Biochemist: A tryptophan stands out among the strands of this site on a Bacillus DUF2513 domain-containing protein.

The target reads: MKLNHDCVRLLMLEFEEKLGLNDDICLSDIKSSKIADKFGQDETIYCVTKLIETEYLIGSIQRGGNEIWDIIVSSISFSGHEFLDNIRDDGIWKDTKAKISQLASVSLPTVSQVAAAFIKSRIGL

The starting nanobody reads: QVQLVESGGGSVQAGGSLRLSCAASGSLSNVYRIGWFRQAPGKEREGVAALKVSDGETYYANSVKGRFTVSLDNAKNTVYLQMNSLKPEDTALYYCAALVVNPIRTPSGLVTYYWGQGTQVTVSA

In silico complex, binder last:
Amino acid sequence: MKLNHDCVRLLMLEFEEKLGLNDDICLSDIKSSKIADKFGQDETIYCVTKLIETEYLIGSIQRGGNEIWDIIVSSISFSGHEFLDNIRDDGIWKDTKAKISQLASVSLPTVSQVAAAFIKSRIGL
Amino acid sequence: QVQLVESGGGSVQAGGSLRLSCAASGSLSNVYRIGWFRQAPGKEREGVAALKVSDGETYYANSVKGRFTVSLDNAKNTVYLQMNSLKPEDTALYYCAALVVNPIRTPSGLVTYYWGQGTQVTVSA
């Protein structure tokens, strides 16, 4: 599956909103989320697994056989917050997507770097 | 902090049934998921069946779905695995496992598994 950057962004915003200091988000929460309603469960779960693998989310993927049985997300990491802060603004995100849409695929760190460049330009740096 | 003792293993002919039991020491109040893993010789340990303690949601590997049933008796702190229609491929050392979500969140330490010593199941053709 390809990584959907709009899904990734909306997931990070959702996790920022819902994760308190002692909260966890599990797989059933992910499946019933407004993100899953918009993008489908498989695409949403895939994005969460990649956010955990990149350590933007602190979480655990629990498998049985070849299947995901559960996911536990406990927090957004420091690097995850940096990523989210770069991409949260709708205008910055629109500009970032327009810039990277000319390419076949871009890594999340590259997406963040492009967003950061637009932020610097907007504030005169 | 959780001690697990399995029982009920043995030898059976294909098509037969066995019921595994796993007695847990103390309260299951801090256990997130409890269930069964298995390891056949020369293979990696795999999840077989599990139950989320808070709501009773069950999970099964595709290879055992419809044949195995996991259940929990909270009063006895005992998890069971009912194994029906056993096949030679089900031959393995079966482990009870309890998953606890750690209150201190680190990249490598979100969850802890507690394991029993295992009970052998052998299914002859």
């Amino acid at each position: 599956m390809k990584l959907n950057h709009d899904c990734v962004r909306l997931l990070m915003l959702e996790f920022e909103e819902k994760l308190g200091l002692n909260d966890d988000i599990c797989l059933s929460d992910i499946k019933s989320s407004k993100i899953a309603d918009k993008f489908g469960q498989d695409e949403t779960i895939y994005c969460v697994t990649k956010l955990i693998e990149t350590e933007y989310l602190i979480g655990s993927i629990q498998r049985g056989g070849n299947e995901i049985w559960d996911i536990i997300v406990s927090s957004i990491s420091f690097s995850g917050h940096e990523f989210l802060d770069n991409i949260r603004d709708d205008g910055i995100w629109k500009d970032t997507k327009a810039k990277i849409s000319q390419l076949a695929s871009v890594s999340l760190p590259t997406v963040s770097q492009v967003a950061a460049a637009f932020i610097k330009s907007r504030i005169g740096l | 902090q959780v001690q697990l003792v399995e029982s009920g293993g043995g030898s059976v002919q294909a098509g037969g049934s066995l019921r595994l039991s796993c007695a847990a020491s103390g309260s299951l109040s801090n256990v997130y998921r409890i269930g069964w893993f298995r390891q056949a010789p020369g293979k990696e340990r795999e999840g077989v069946a599990a139950l989320k303690v808070s709501d009773g949601e069950t999970y099964y590997a595709n290879s055992v779905k419809g044949r195995f049933t996991v259940s929990l008796d909270n009063a006895k702190n005992t998890v069971y695995l009912q194994m029906n229609s056993l096949k030679p491929e089900d031959t393995a050392l079966y482990y009870c496992a309890a998953l606890v979500v750690n209150p201190i969140r680190t990249p490598s330490g979100l969850v802890t598994y507690y394991w029993g010593q295992g009970t052998q199941v052998t299914v002859s053709a």

How do they meet?

Structural biologist: All structures and binding effects here are inferred by computation, not measured. Numbering runs sequentially along each chain, without an antibody scheme. That tryptophan, target Trp69, lies against the binder's CDR2 loop. CDR1 meets target Gln62, Asp70 and Ile72, while CDR3 reaches Gly59, Ser60, Ser74 and Asp24.

Biochemist: The first step changes binder lysine 52 to arginine. What becomes of its salt bridge with target Asp70?

Structural biologist: Predicted binding is about the same, so the starting design remains our reference, the best so far, on which each step builds. Arginine, also positive, keeps the bridge.

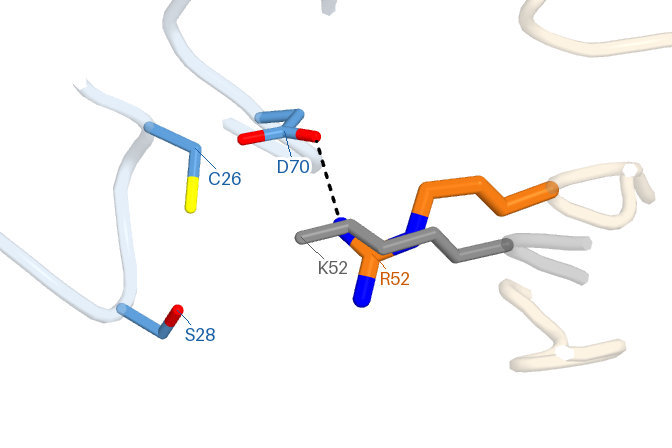
Lysine 52 to arginine, with the old side chain gray, the new one orange, and target Cys26, Ser28 and Asp70 blue. Each close-up shows one of several predicted models, with close polar atoms joined by dashes; a bond that most other predictions lack is treated as absent in the text.

Biochemist: Binder Tyr32 hydrogen-bonds to target Asp70 and rests against Ile72. What about tyrosine 32 to tryptophan?

Structural biologist: That is predicted to impair binding. No reliable arrangement of the complex emerges, but the larger ring may fit poorly, and it lacks tyrosine's hydroxyl.

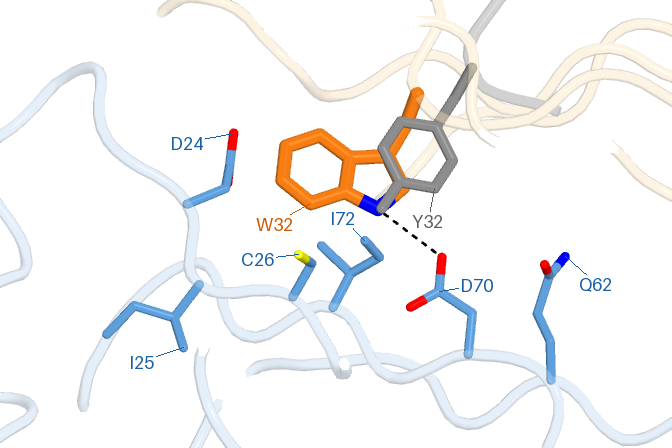
Tyrosine 32 to tryptophan, near target Gln62, Asp70 and Ile72.

Biochemist: And tyrosine 32 to histidine, with valine 111 to asparagine? The valine touches target Ser60.

Structural biologist: The pair is expected to reduce affinity. Its placement is uncertain. Histidine may fall short of target Asp70, though either mutation could be responsible.

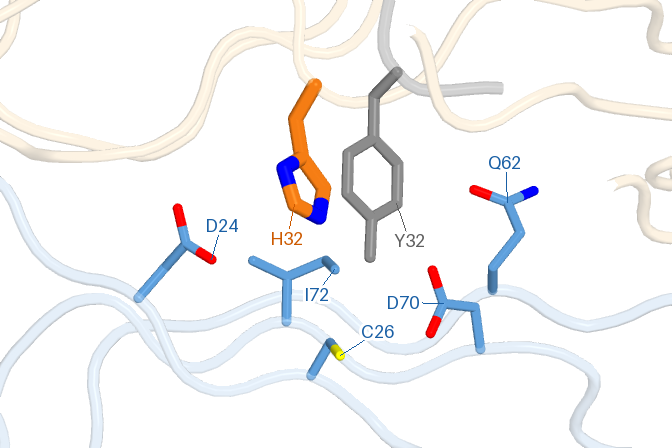
Tyrosine 32 to histidine, near target Gln62, Asp70 and Ile72.

Biochemist: Binder Leu110 lies against target Gly59, Ile72 and Ser74. How does leucine 110 to asparagine fare?

Structural biologist: It is predicted to improve binding and becomes the reference. Asn110 hydrogen-bonds to the target backbone at Ser60 and Ile72, and to the Ser60 and Ser74 side chains. An amide both donates and accepts hydrogen bonds, which probably suits these exposed polar groups. Elsewhere, binder Val101 gains contact with target Ile72, while binder Lys52 loses its salt bridge.

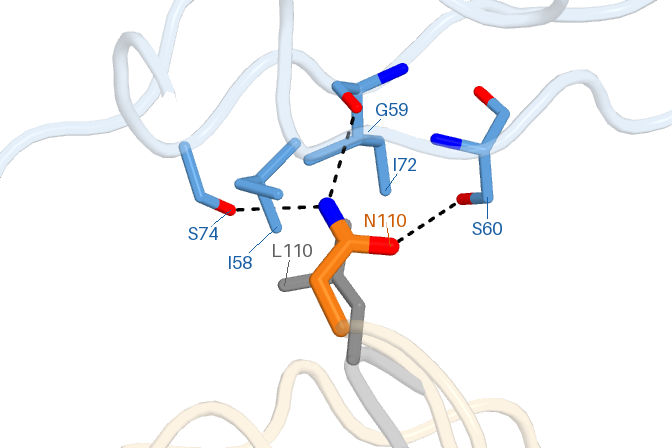
Leucine 110 to asparagine, among target Ser60, Ile72 and Ser74.

Biochemist: What of alanine 50 to glycine, where the binder touches target Trp69, together with asparagine 110 to leucine?

Structural biologist: Expected affinity drops sharply, so Asn110 stays. There is no dependable structure, but losing the amide's bonds and the methyl against the tryptophan could both contribute.

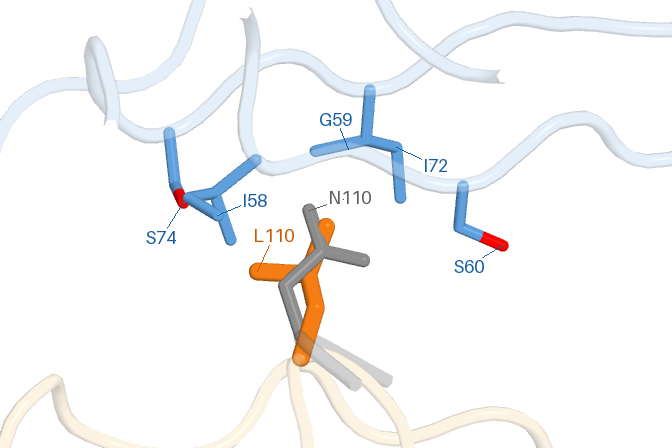
Asparagine 110 to leucine, beside target Gly59, Ser60 and Ser74.

Biochemist: Binder Tyr59 leans on target Trp69, and binder Tyr113 grazes target Gln62. Suppose we take tyrosine 59 to valine and tyrosine 113 to threonine?

Structural biologist: Modelled binding hardly changes, and the reference stands. Val59 still reaches the tryptophan, Thr113 has no lasting contact, and the backbone bond from binder Gly47 to target Gly65 disappears. Neither tyrosine ring seems essential.

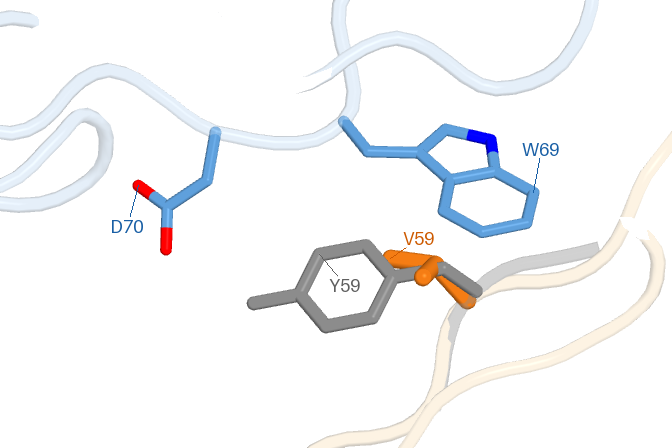
Tyrosine 59 to valine, by target Trp69 and Asp70.

Biochemist: Next come aspartate 55 to asparagine and leucine 99 to isoleucine. Only the leucine has a steady target contact, with Gln62.

Structural biologist: Together they are predicted to impair binding severely. The binder cannot be placed with confidence, and the old contacts don't explain so large an effect.

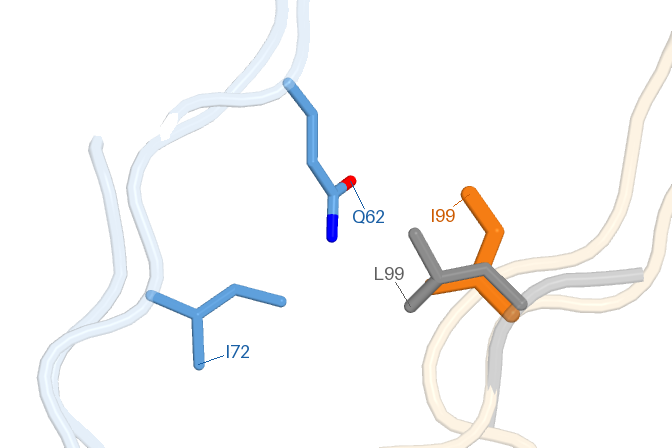
Leucine 99 to isoleucine, near target Gln62 and Ile72.

Biochemist: Binder Val101 touches target Ile72, and binder Arg105 now lies against target Ile58 and Ser75. What about valine 101 to isoleucine with arginine 105 to lysine?

Structural biologist: This step is expected to enhance affinity, and both mutations enter the reference. Ile101 stays on target Ile72, while Lys105 forms a salt bridge with target Asp24 and touches Ser74. Fuller hydrophobic packing or a better placed charge could explain it, but their shares cannot be separated.

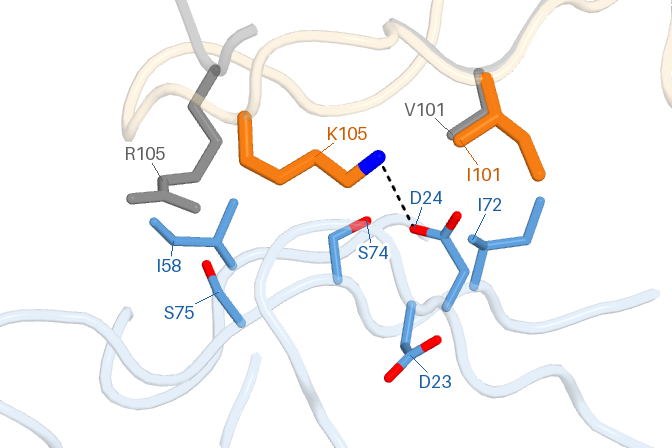
Arginine 105 to lysine and valine 101 to isoleucine, with target Asp24, Ile72 and Ser74.

Biochemist: Then lysine 52 to arginine with proline 107 to methionine? Here the old residues only brush target Cys26 and Ile58, respectively.

Structural biologist: A large loss of affinity is predicted, with no trustworthy pose. Removing proline might loosen CDR3, although the arginine could matter too.

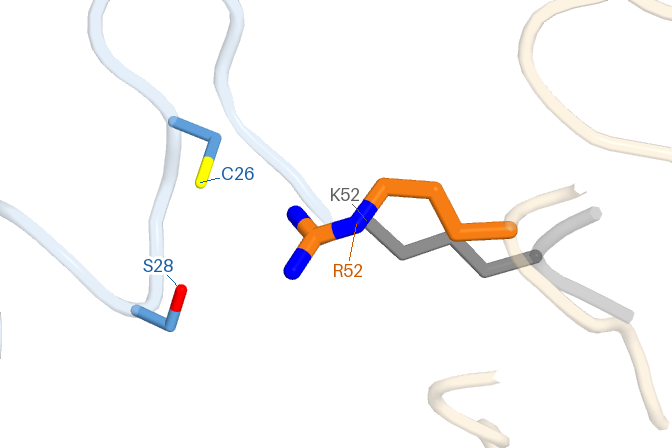
Lysine 52 to arginine, beside target Cys26 and Ser28.

Biochemist: How about alanine 50 to valine and valine 111 to phenylalanine, at the contacts with target Trp69 and Ser60?

Structural biologist: They are expected to reduce affinity greatly. The new contacts are uncertain, but both mutations add bulk and may crowd the interface.

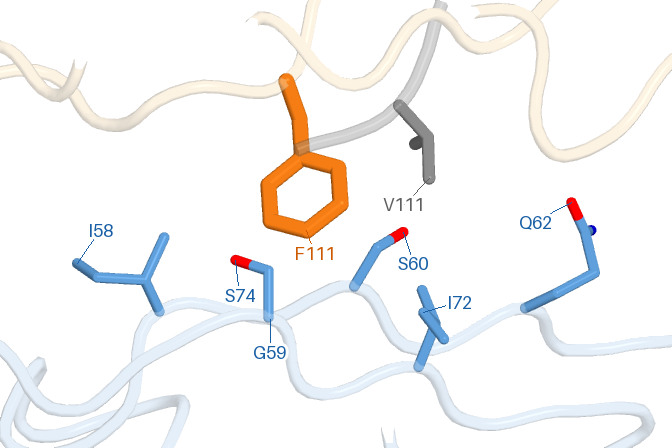
Valine 111 to phenylalanine, near target Gly59, Ser60 and Gln62.

Biochemist: Binder Arg33 touches target Gln62 and pairs with Asp70. What follows from arginine 33 to phenylalanine, plus asparagine 110 to leucine at the target serines?

Structural biologist: The combination is predicted to impair binding. Phe33 lies against target Gln62, Trp69 and Asp70, and Leu110 against Gly59 and Ser60. That packing apparently fails to repay the lost polar bonds.

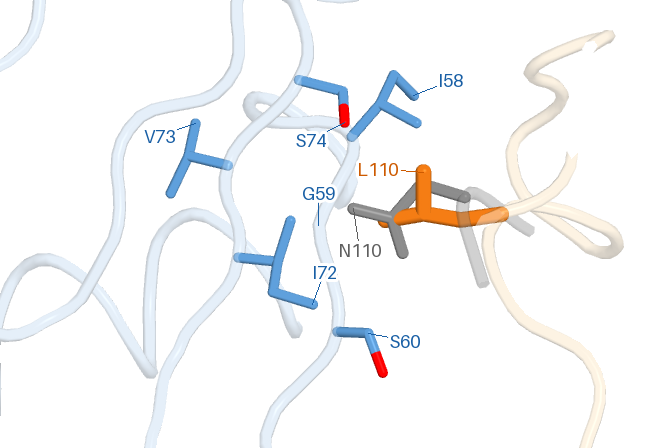
Asparagine 110 to leucine, among target Gly59, Ser60 and Ile72.

Biochemist: Binder Tyr32 and Ile101 both touch target Ile72, and the tyrosine still bonds to Asp70. What about tyrosine 32 to tryptophan with isoleucine 101 to threonine?

Structural biologist: Computed binding is much weaker, and no clear binding mode emerges. A bulkier ring and a smaller, polar side chain may both disturb the packing around target Ile72.

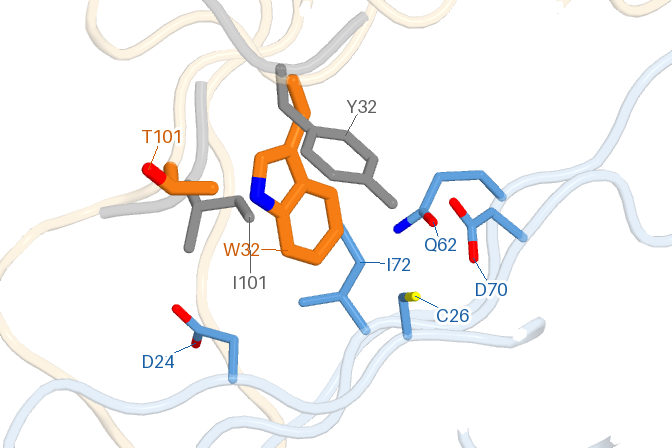
Tyrosine 32 to tryptophan and isoleucine 101 to threonine, laid onto the earlier design's pose near target Asp70 and Ile72.

Biochemist: And lysine 105 to threonine with tyrosine 113 to histidine? The lysine pairs with target Asp24, while the tyrosine skims Gln62.

Structural biologist: This is predicted to impair binding heavily, leaving the geometry unsettled. The lost charge is the likelier cause, since an earlier replacement of binder Tyr113 is tolerated, but neither mutation is isolated.

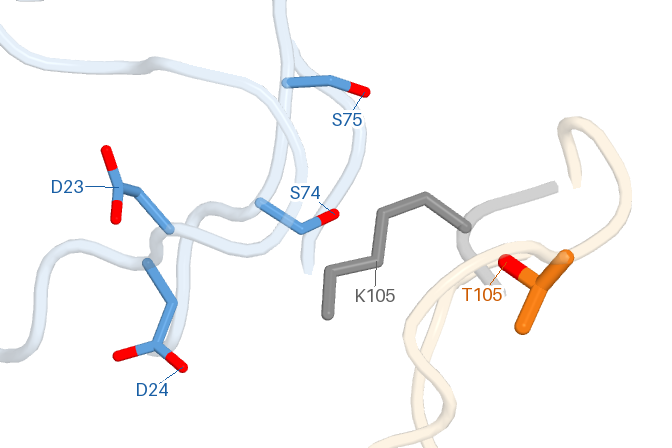
Lysine 105 to threonine, near target Asp24 and Ser74.

Biochemist: Consider arginine 33 to methionine with leucine 99 to isoleucine. Both old residues touch target Gln62, and the arginine bridges to Asp70.

Structural biologist: The pair is predicted to improve binding, giving a new reference. Met33 keeps the Gln62 contact without the bridge, and Ile99 only grazes that residue. Binder Tyr32 gains a hydrogen bond to target Gln62, and binder Tyr60 a backbone hydrogen bond to target Trp69. Flexible, neutral methionine may let its neighbours settle closer. Ile99 also appears in an unfavorable pair, so its own contribution is unclear.

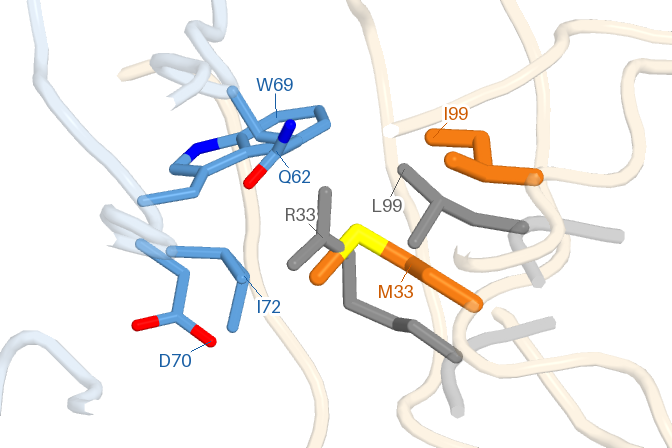
Arginine 33 to methionine and leucine 99 to isoleucine, with target Gln62, Trp69 and Asp70.

Biochemist: Binder Asn110 still bonds to target Ser60, Ile72 and Ser74. What does asparagine 110 to phenylalanine do alone?

Structural biologist: It is expected to reduce affinity. The ring covers those residues plus target Ile58 and Gly59, but cannot replace the amide's hydrogen bonds, which probably matter more. Binder Lys105 also loses its salt bridge.

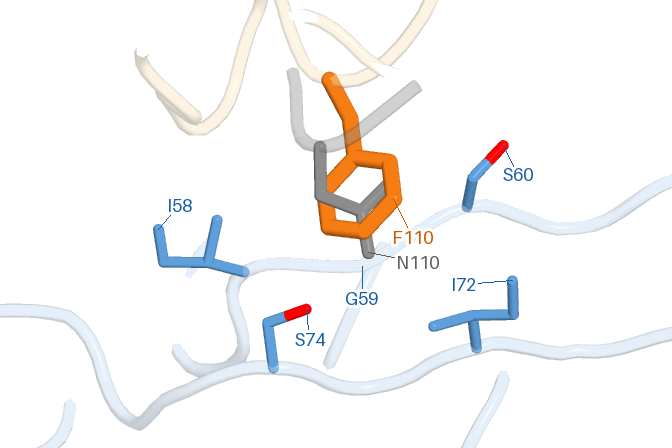
Asparagine 110 to phenylalanine, among target Ile58, Ser60 and Ser74.

Biochemist: What about asparagine 110 to alanine, with alanine 50 to proline at the target Trp69 contact?

Structural biologist: Predicted binding weakens. Pro50 still meets the tryptophan, but Ala110 merely touches target Ile58 and Gly59, and binder Gly47 and Tyr60 lose their backbone bonds. The missing amide or a strand distorted by proline could be the cause.

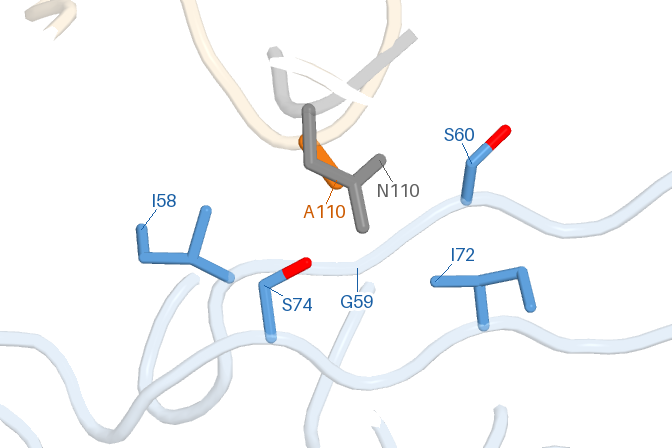
Asparagine 110 to alanine, beside target Ile58, Gly59 and Ser60.

Biochemist: And isoleucine 101 to asparagine with asparagine 110 to leucine? Both old residues contact target Ile72.

Structural biologist: They are expected to reduce affinity substantially. Asn101 scarcely reaches that isoleucine, and Leu110 covers the target serines without hydrogen bonds. Each position seems to receive the chemistry that suits the other.

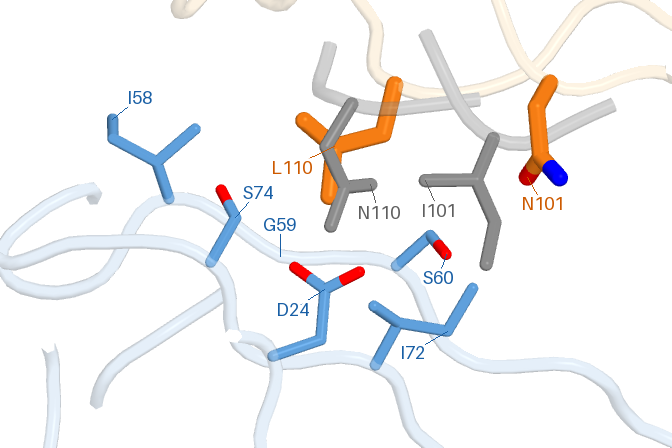
Asparagine 110 to leucine and isoleucine 101 to asparagine, near target Ser60, Ile72 and Ser74.

Biochemist: In this reference, binder Lys52 again pairs with target Asp70. How does lysine 52 to arginine fare here?

Structural biologist: It is predicted to impair binding severely, with no reliable pose, although the same mutation is about neutral in the starting design. The contacts don't explain the difference; perhaps the altered surroundings leave arginine less room.

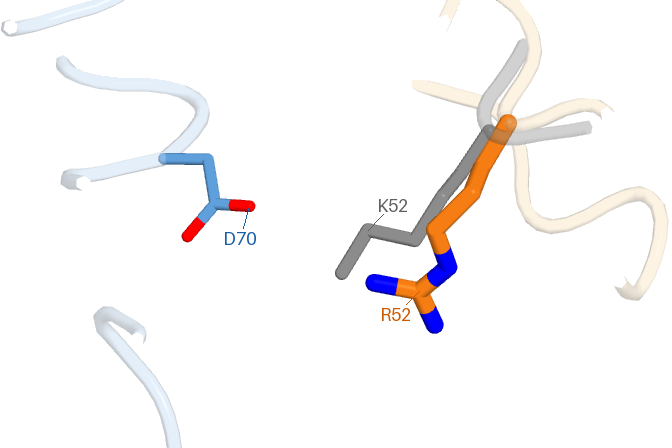
Lysine 52 to arginine, laid onto the earlier design's pose beside target Asp70.

Biochemist: Which design comes out best overall?

Structural biologist: The one carrying Met33, Ile99, Ile101, Lys105 and Asn110. It is predicted to bind far better than the start, with moderate confidence in its modelled interface.

Its sequence is: QVQLVESGGGSVQAGGSLRLSCAASGSLSNVYMIGWFRQAPGKEREGVAALKVSDGETYYANSVKGRFTVSLDNAKNTVYLQMNSLKPEDTALYYCAAIVINPIKTPSGNVTYYWGQGTQVTVSA

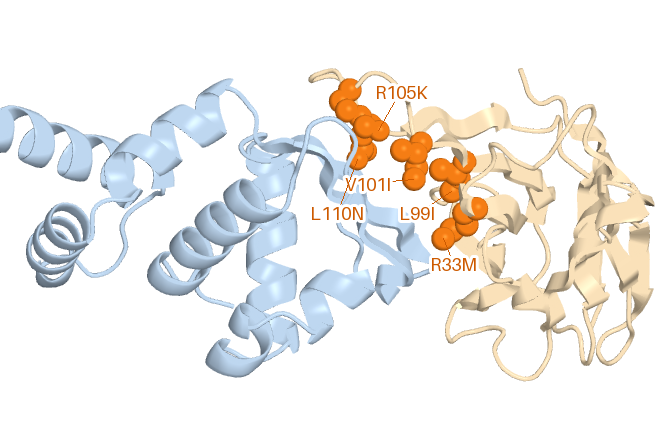
The whole final complex, with the target pale blue, the binder pale orange and side chains that differ from the start as orange spheres.

Biochemist: So what does this target want from a binder?

Structural biologist: Most clearly, the predictions favor asparagine at binder position 110, bonding to target Ser60, Ser74 and the strand backbone. They also favor Tyr32 linking target Gln62 and Asp70, and Lys52 facing Asp70. Paired mutations suggest hydrophobic Ile101 on target Ile72, positive Lys105 by Asp24, flexible Met33 on Gln62 and small Ala50 against Trp69. The binder's framework adds backbone bonds through Gly47 and Tyr60.

The predictions disfavor nonpolar residues at 110, tryptophan at 32 and, in the final setting, arginine at 52. Less certainly, they argue against polar residues at 101, losing the charge at 105, and replacing Ala50 or Val111.